# Mutating a nanobody against a lipocalin-like protein

The target was a lipocalin-like domain-containing protein from Bacteroidota.

Target sequence: MKRTTCLCIVFFLALFTTSCQKNFNHYRELAYGKWELVSVDGAAPAAGEQLYFKTSTSVSLTREGIAYDGQYQFYSNVLTTYFEKYQNLYQEWRIQVMKDSLMRAVVELREMNSDTLDTGSILEYRKIPL

Starting nanobody, numbered sequentially along the chain: QVQLQESGGGLVQAGGSLRLSCAASGSFTGLLNAGWYRQAPGKQRELVAHSIPGFPPNYADSVKGRFTISRDNAKNTVYLQMNSLKPEDTAVYYCNAPIDDGSGDTERYWGQGTQVTVSS

A model of the two together, with the target as the first chain:
């Protein structure tokens, strides 16, 4: 009769049946906030970059002082980001480490305007204050 | 065990159409970020199209307006409708997706490929 209540209660908690649990992802919970790029393949980055996970679907990329709004998803330990206004930048990352203050990920795919870019880099971000 | 299998390739005259299918089988949580790629002899593999739920489809400039990616989630299948085919579209076409087979980590799976040959 009243199964709508089950769906309305399901936010980021995996307390319900399989049909009520489909959108929970613990990486998404850890990602909320702002992150600064601190390492590319063990070396200091050539340029600054920040990621700001603002909502459950919205992320901002800041490079060279300019912020570009985009979308993101977590699927298991895969992060997908898409920035239409930054030359349709599409990235898929495999998360290796995700703690309160550190994210380390391998870039599995990176494409800009449909051109495939070099991949396999290991990037590290540190969470920073808003 | 998870497998991706492409089908629908073949030989077609320029201006013709083909529909490729990528079916996923095995125990997994579904096709989320499925994509089609192609590799012609002597060239690097290149993106053709991505289907990301909730995002606009992404297409290579060389195929925009001619190819359409779609999906049937009930069948765990992704399709590539290829219209107005050109000899330059000749390649092996691969599908690809990150898949969690229940281990808590993902791996990127690639199909074995399906040959598309467009004759002039």
């Amino acid at each position: 009769m009243k199964r709508t209540t089950c769906l309305c209660i399901v936010f980021f908690l995996a307390l319900f049946t399989t049909s009520c649990q489909k959108n929970f992802n613990h990486y998404r919970e850890l990602a909320y906030g702002k992150w600064e790029l601190v390492s590319v393949d063990g070396a200091a980055p050539a340029a600054g970059e920040q990621l700001y996970f603002k909502t459950s679907t919205s992320v901002s990329l800041t490079r060279e002082g300019i912020a570009y709004d985009g979308q993101y998803q977590f699927y298991s330990n895969v992060l997908t980001t898409y920035f239409e206004k930054y030359q349709n930048l599409y990235q898929e990352w495999r998360i290796q480490v995700m703690k309160d203050s550190l994210m380390r990920a391998v870039v599995e795919l990176r494409e800009m305007n449909s051109d495939t870019l070099d991949t396999g880099s290991i990037l590290e971000y540190r969470k920073i204050p808003l | 065990q998870v497998q991706l299998q492409e089908s629908g390739g073949g030989l077609v005259q320029a201006g013709g159409s083909l529909r490729l299918s990528c079916a996923a089988s095995g125990s997994f949580t579904g096709l989320l970020n499925a994509g089609w790629y192609r590799q012609a002899p002597g060239k690097q593999r290149e993106l053709v199209a991505h289907s990301i739920p909730g995002f606009p489809p992404n297409y290579a400039d060389s195929v925009k307006g001619r190819f359409t990616i779609s999906r049937d989630n009930a069948k765990n299948t992704v399709y590539l409708q290829m219209n107005s085919l050109k000899p330059e579209d000749t390649a092996v076409y691969y599908c690809n997706a990150p898949i969690d087979d229940g281990s808590g980590d993902t791996e990127r799976y690639w199909g074995q490929g399906t040959q598309v040959t467009v004759s002039s």

All structures and binding effects described here were predicted by computation, and none were measured.

## Round 1: L32V + F55I + R108D

Binder L32 lay against target Y75, binder F55 covered target Q71, Y72, Q73, T80 and Y82, and binder R108 touched target L109 and formed a salt bridge with E92. The triple mutant ranked far worse than the start and could not be placed reliably. An aspartate facing the acidic E92 is a plausible culprit, though the smaller side chains may share the blame.

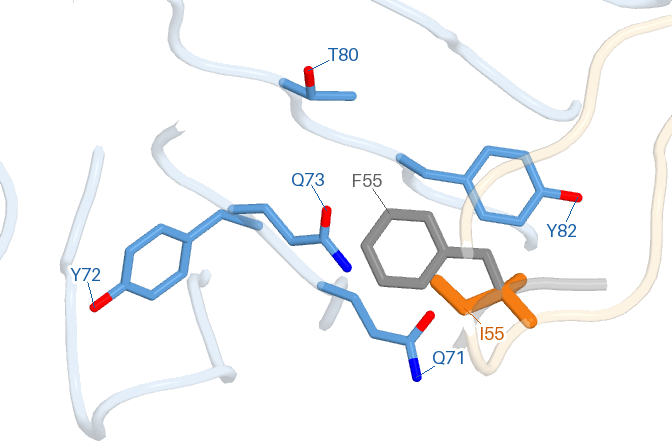
F55I laid onto the earlier pose, with the old side chain gray, the new one orange, and target Q71, Y72, Q73, T80 and Y82 blue. Throughout, dashed lines are the polar contacts of just the one model drawn; the description keeps to bonds found in a majority of the models.

## Round 2: T106Q + R108W

Both mutations fell in the binder's CDR3 loop, where T106 hydrogen-bonded to target N77 and touched V78, while R108 paired with target E92. They were expected to hurt badly, and no convincing complex emerged. Tryptophan cannot replace a salt bridge, but its effect was not separated from the glutamine's.

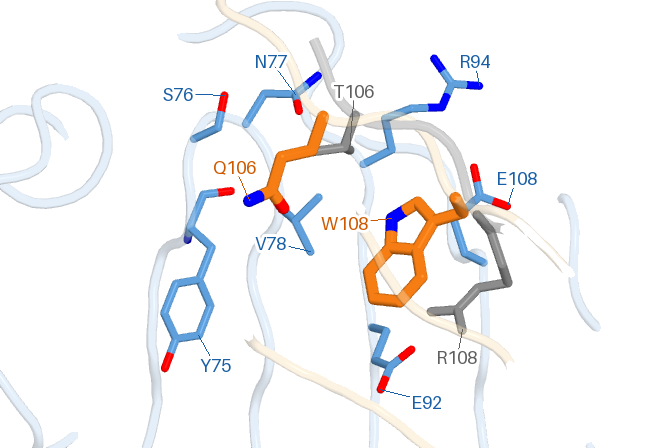
T106Q + R108W near target N77, V78, E92 and R94.

## Round 3: H50G + T106R

Binder H50, in CDR2, rested on target Y90 and hydrogen-bonded to E111, while binder T106 held target N77. This pair ranked far worse than the start, with no dependable pose. Glycine may have left a gap beside Y90, and arginine may have fitted poorly in a threonine's space.

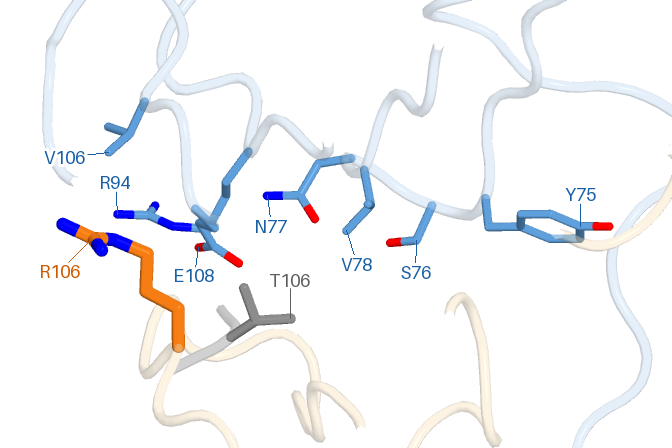
T106R with target S76, N77, V78 and R94.

## Round 4: P98W + I99W

In CDR3, binder P98 touched target V78, and its neighbour I99 had no consistent partner. Two tryptophans here ranked far worse, so the starting design remained the current lead. The binder's placement became uncertain, perhaps because so much bulk crowded the interface or reshaped the loop.

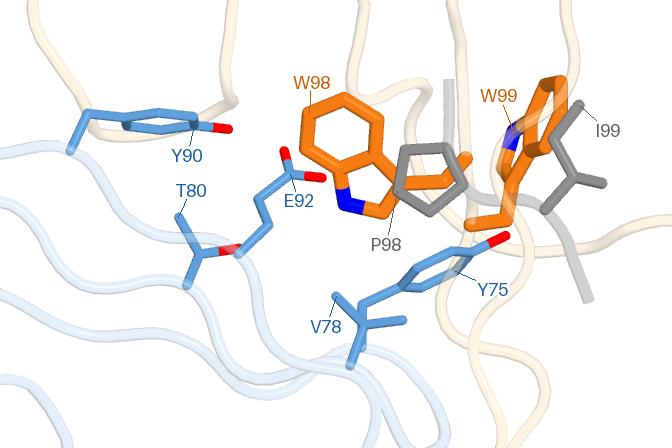
P98W + I99W laid onto the earlier pose, near target Y75, V78, T80, Y90 and E92.

## Round 5: H50R + P57T + N58Y

Of these binder CDR2 residues, H50 contacted target Y90 and E111, P57 made no lasting contact, and N58 only grazed target E111 and S114. The combination was expected to help and became the current lead.

In a shifted pose, R50 stayed on Y90 and formed a salt bridge with E111. Y58 settled against target N88 and N113 and hydrogen-bonded to S114, while T57 remained unengaged. Binder framework residue L47 traded its E111 contact for backbone hydrogen bonds to S114. The charge pair and better coverage of the target loop probably both contributed.

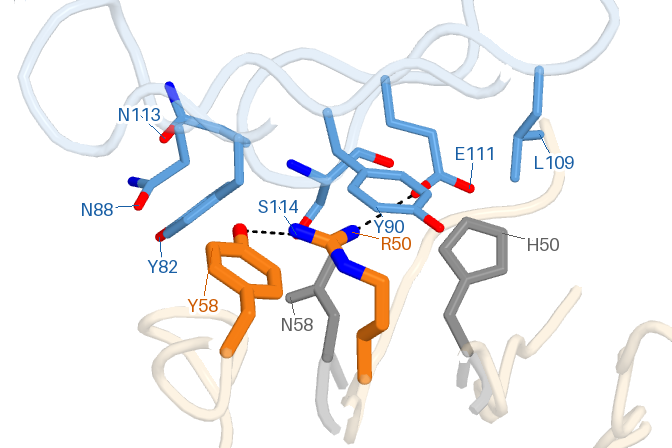
H50R + N58Y among target N88, Y90, E111, N113 and S114.

## Round 6: P53I + Y58G + D100L

Binder P53 brushed target Q73, binder Y58 held target N88, N113 and S114, and binder D100 hydrogen-bonded to target Y75. Replacing all three ranked far worse than the current lead and left the binding mode unresolved. Losing the tyrosine ring is a likely contributor, but it was not tested alone.

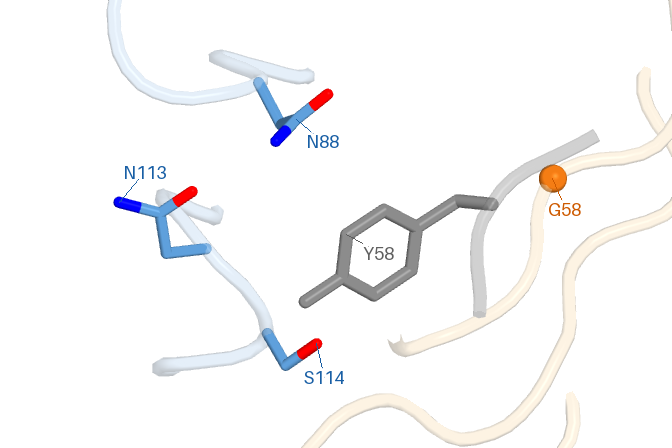
Y58G beside target N88, N113 and S114.

## Round 7: F55I + D105N

Binder F55 spread across target Q71, Y72, Q73, T80, Y82 and Y90, and binder D105 formed a salt bridge with target R3. The ranking hardly moved, and the current lead stayed. I55 reached only Q71 and Y82, while N105 skimmed target S76 and N77. Apparently neither the broad aromatic contact nor that salt bridge was essential.

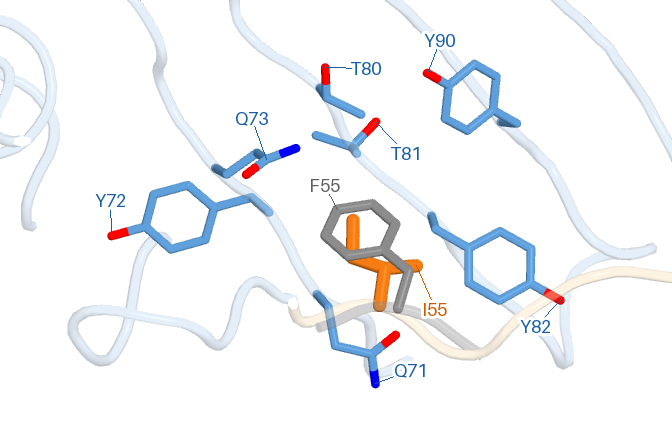
F55I with target Q71, Y72, Q73, T80, Y82 and Y90.

## Round 8: R50H

This reversion removed the binder arginine that lay on target Y90 and paired with E111. It ranked worse. Histidine touched target Y90 and L109 but formed no salt bridge, and binder L47 lost its hydrogen bonds to target S114. Arginine's reach and positive charge therefore seemed to matter.

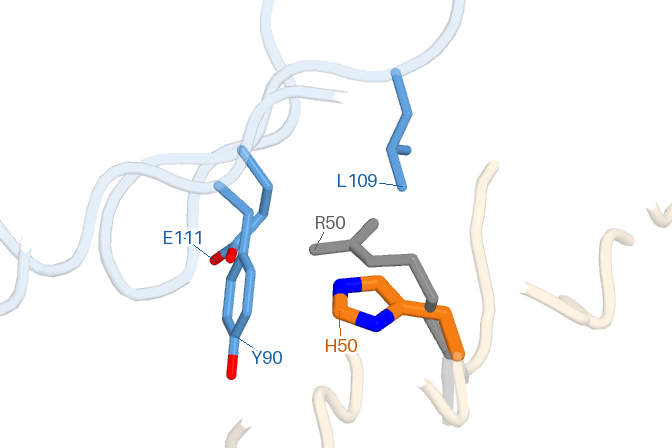
R50H near target Y90, L109 and E111, with the old binder laid onto the new pose.

## Round 9: R50H + Y58N + G104D

Binder R50 and Y58 engaged the target patch around Y90, E111 and S114, while the backbone of binder G104 hydrogen-bonded to target S76. These mutations were expected to hurt.

H50 managed a hydrogen bond to E111, but N58 only grazed target N113, and binder L47 let go of S114. D104 reached target K2, R3 and T4, contacts that apparently could not offset the losses.

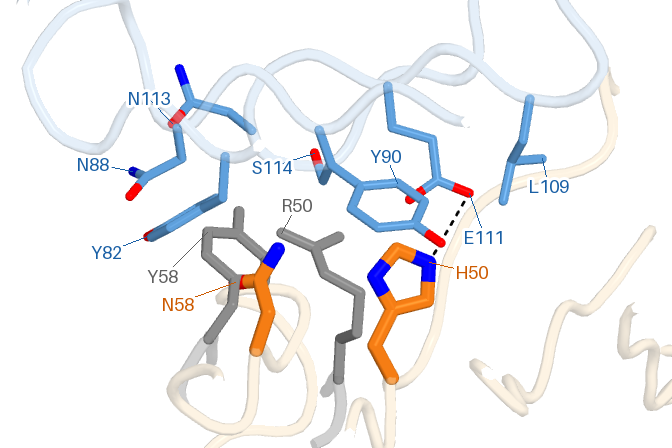
R50H + Y58N with target N88, Y90, E111, N113 and S114.

## Round 10: G30S + Y58F

Binder G30 had no regular partner, whereas binder Y58 lay against target N88 and N113 and hydrogen-bonded to S114. The variant ranked about level with the current lead and was not kept. S30 stayed unengaged, and F58 contacted the same target residues without the hydrogen bonds. This suggests that the ring mattered more than its hydroxyl.

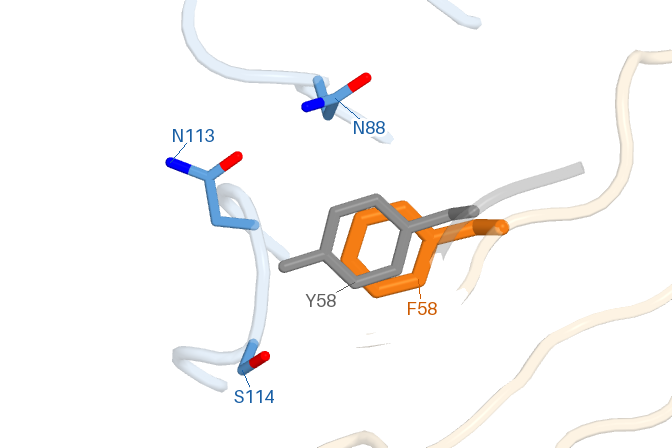
Y58F beside target N88, N113 and S114.

## Round 11: E107Y

Binder E107, in CDR3, had no stable contact with the target. Tyrosine there was expected to make little difference, and the current lead stood. The new ring lay against target R94, showing that an added contact need not improve predicted binding.

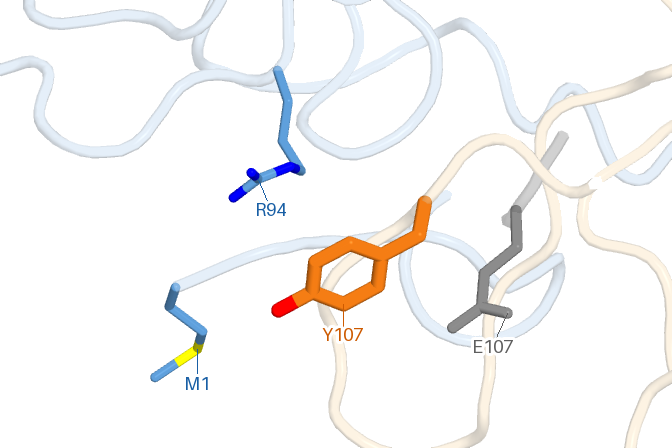
E107Y with target M1 and R94.

## Round 12: R50N

A short, neutral amide replaced the binder arginine that contacted target Y90 and E111. This single mutation ranked far worse and gave no trustworthy pose. Together with the histidine result, it suggested that the site favored a long, positive side chain able to lie along Y90 and still reach E111.

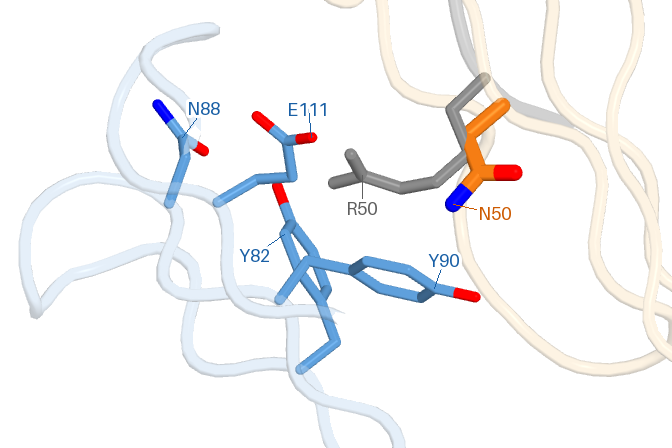
R50N near target Y82, N88, Y90 and E111.

## Round 13: N33L

Binder N33, in CDR1, touched target Y90 and hydrogen-bonded to both Y90 and E92. Leucine ranked worse and held no consistent contact. It is similar in size, but its side chain cannot form hydrogen bonds, which probably made it a poor match for these polar partners.

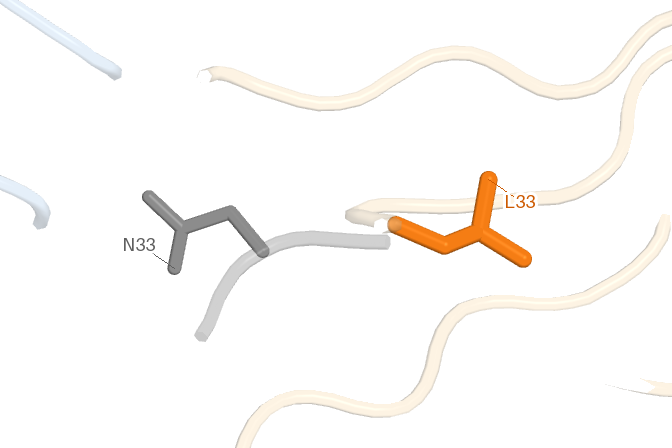
N33L with the old binder laid onto the new pose and no target residue close enough to draw.

## Round 14: P53D

Binder P53 made only glancing contact with target Q73. Aspartate ranked better and was carried forward in the current lead. It too merely brushed Q73, so the contacts did not explain the gain. Releasing proline's constraint on the CDR2 backbone is one possibility.

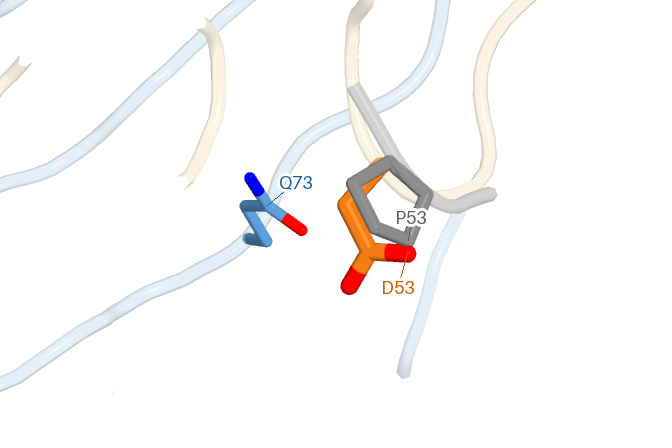
P53D beside target Q73.

## Round 15: G104D

Binder G104, whose backbone hydrogen-bonded to target S76, was now mutated alone. The ranking was essentially unchanged, and glycine stayed. D104 lightly touched target S76 and N77, and binder D100 gained a salt bridge with target K22, perhaps an even trade for the lost hydrogen bond.

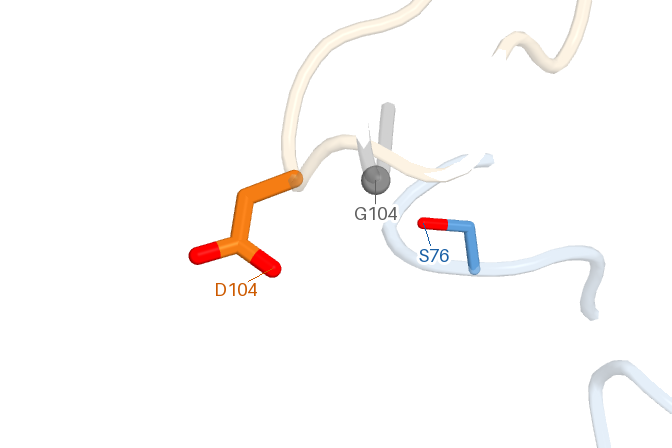
G104D near target S76, with the old binder laid onto the new pose.

## Round 16: F55W + R108Y

Binder F55 sat on target Q71, Y72, T80 and Y82, and binder R108 paired with target E92 and touched L109. The two mutations were expected to hurt substantially.

In a shifted pose, W55 covered more of the target, while Y108 hydrogen-bonded to E92 and touched target V78, R94 and E108. However, the salt bridge was gone, binder Y37 lost target E111, and binder L47 lost a backbone hydrogen bond to target S114. Those polar losses may have outweighed the extra packing.

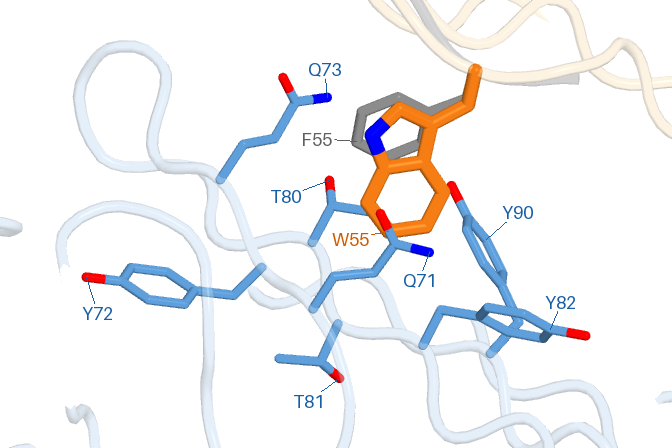
F55W near target Q71, Y72, Q73, T80, Y82 and Y90, with the old binder laid onto the new pose.

## Round 17: R50Q + I52F + D53E

Binder R50 and I52 both leaned on target Y90, with R50 also bridging to target E111, and binder D53 grazed target Q73. The variant ranked far worse and found no reliable placement. Losing the charge at position 50 would fit the earlier results, although the two enlarged side chains may also have interfered.

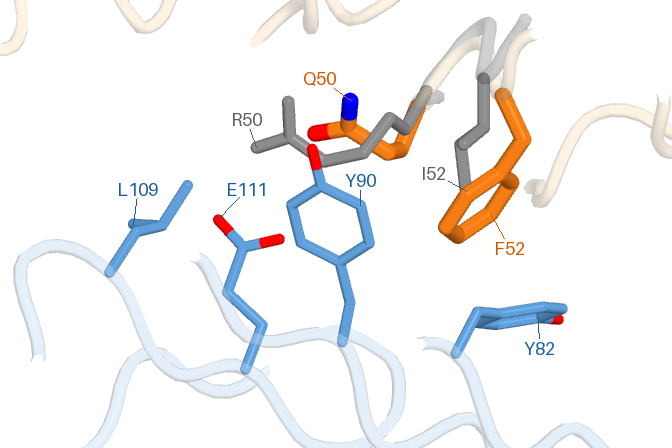
R50Q + I52F laid onto the earlier pose, near target Y82, Y90, L109 and E111.

## Round 18: F55I + G104D

Binder F55 still covered target Q71, Y72, T80 and Y82, and binder G104 still hydrogen-bonded to target S76. Together, these mutations ranked far better and gave the new current lead.

The pose shifted, leaving I55 without a steady partner and D104 only skimming target N77, R94 and I95. Elsewhere, binder N33 gained packing and a hydrogen bond with target Y75, and binder L47 regained target E111. G104D alone had been neutral, so F55I made the difference in this setting, although it had brought no gain alongside D105N in round 7. Removing the ring may have let the binder settle differently, since the mutated residues' own contacts did not explain the result.

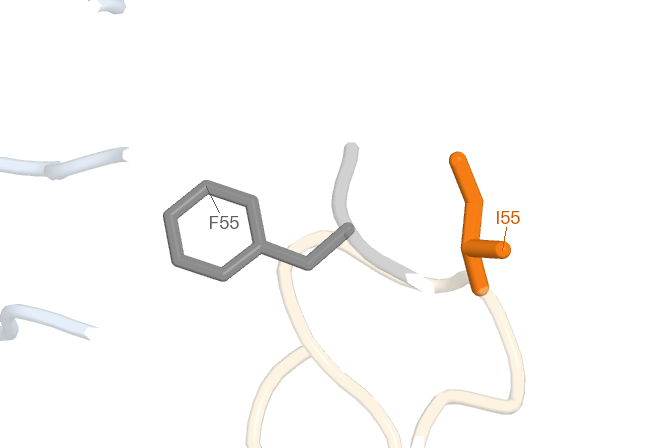
F55I with the old binder laid onto the new pose and no target residue near enough to show.

## The final design and what the target favors

The best design came from round 18 and carried H50R + P53D + F55I + P57T + N58Y + G104D. It ranked far better than the start, and its interface was predicted with confidence.

Final sequence: QVQLQESGGGLVQAGGSLRLSCAASGSFTGLLNAGWYRQAPGKQRELVARSIDGIPTYYADSVKGRFTISRDNAKNTVYLQMNSLKPEDTAVYYCNAPIDDGSDDTERYWGQGTQVTVSS

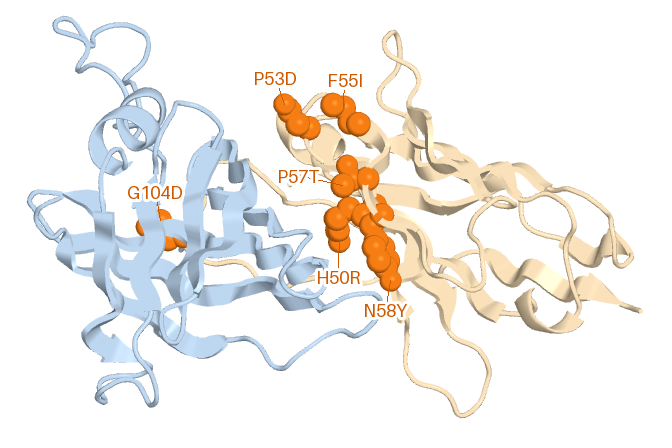
The final complex, with the target pale blue, the binder pale orange and side chains that differ from the start as orange spheres.

The predictions favored positive side chains opposite two target glutamates. Binder R50 paired with target E111 while lying on Y90, and both single replacements ranked worse. Binder R108 paired with target E92, and every variant lacking it ranked far worse, though each carried other mutations.

Around those charge pairs, the predictions favored an aromatic ring at binder position 58 against target N88, N113 and S114, with tyrosine and phenylalanine looking comparable. Binder position 33 suited a small polar side chain, which finally hydrogen-bonded to target Y75, T80 and Y90. Binder framework residues Y37 and L47, never mutated, supported the patch at target E111 and S114. Aspartate was preferred to proline at binder position 53 and ended up hydrogen-bonded to target Q73, while binder I55 helped only in the design that also had D53 and D104.

The changes to avoid, by these predictions, were removing either arginine, making binder position 33 hydrophobic, and probably stripping the ring from position 58. Every variant that added tryptophan also ranked far worse, even one that visibly covered more target surface. Matching the target's charges and hydrogen-bonding groups appeared to count for more than adding bulk.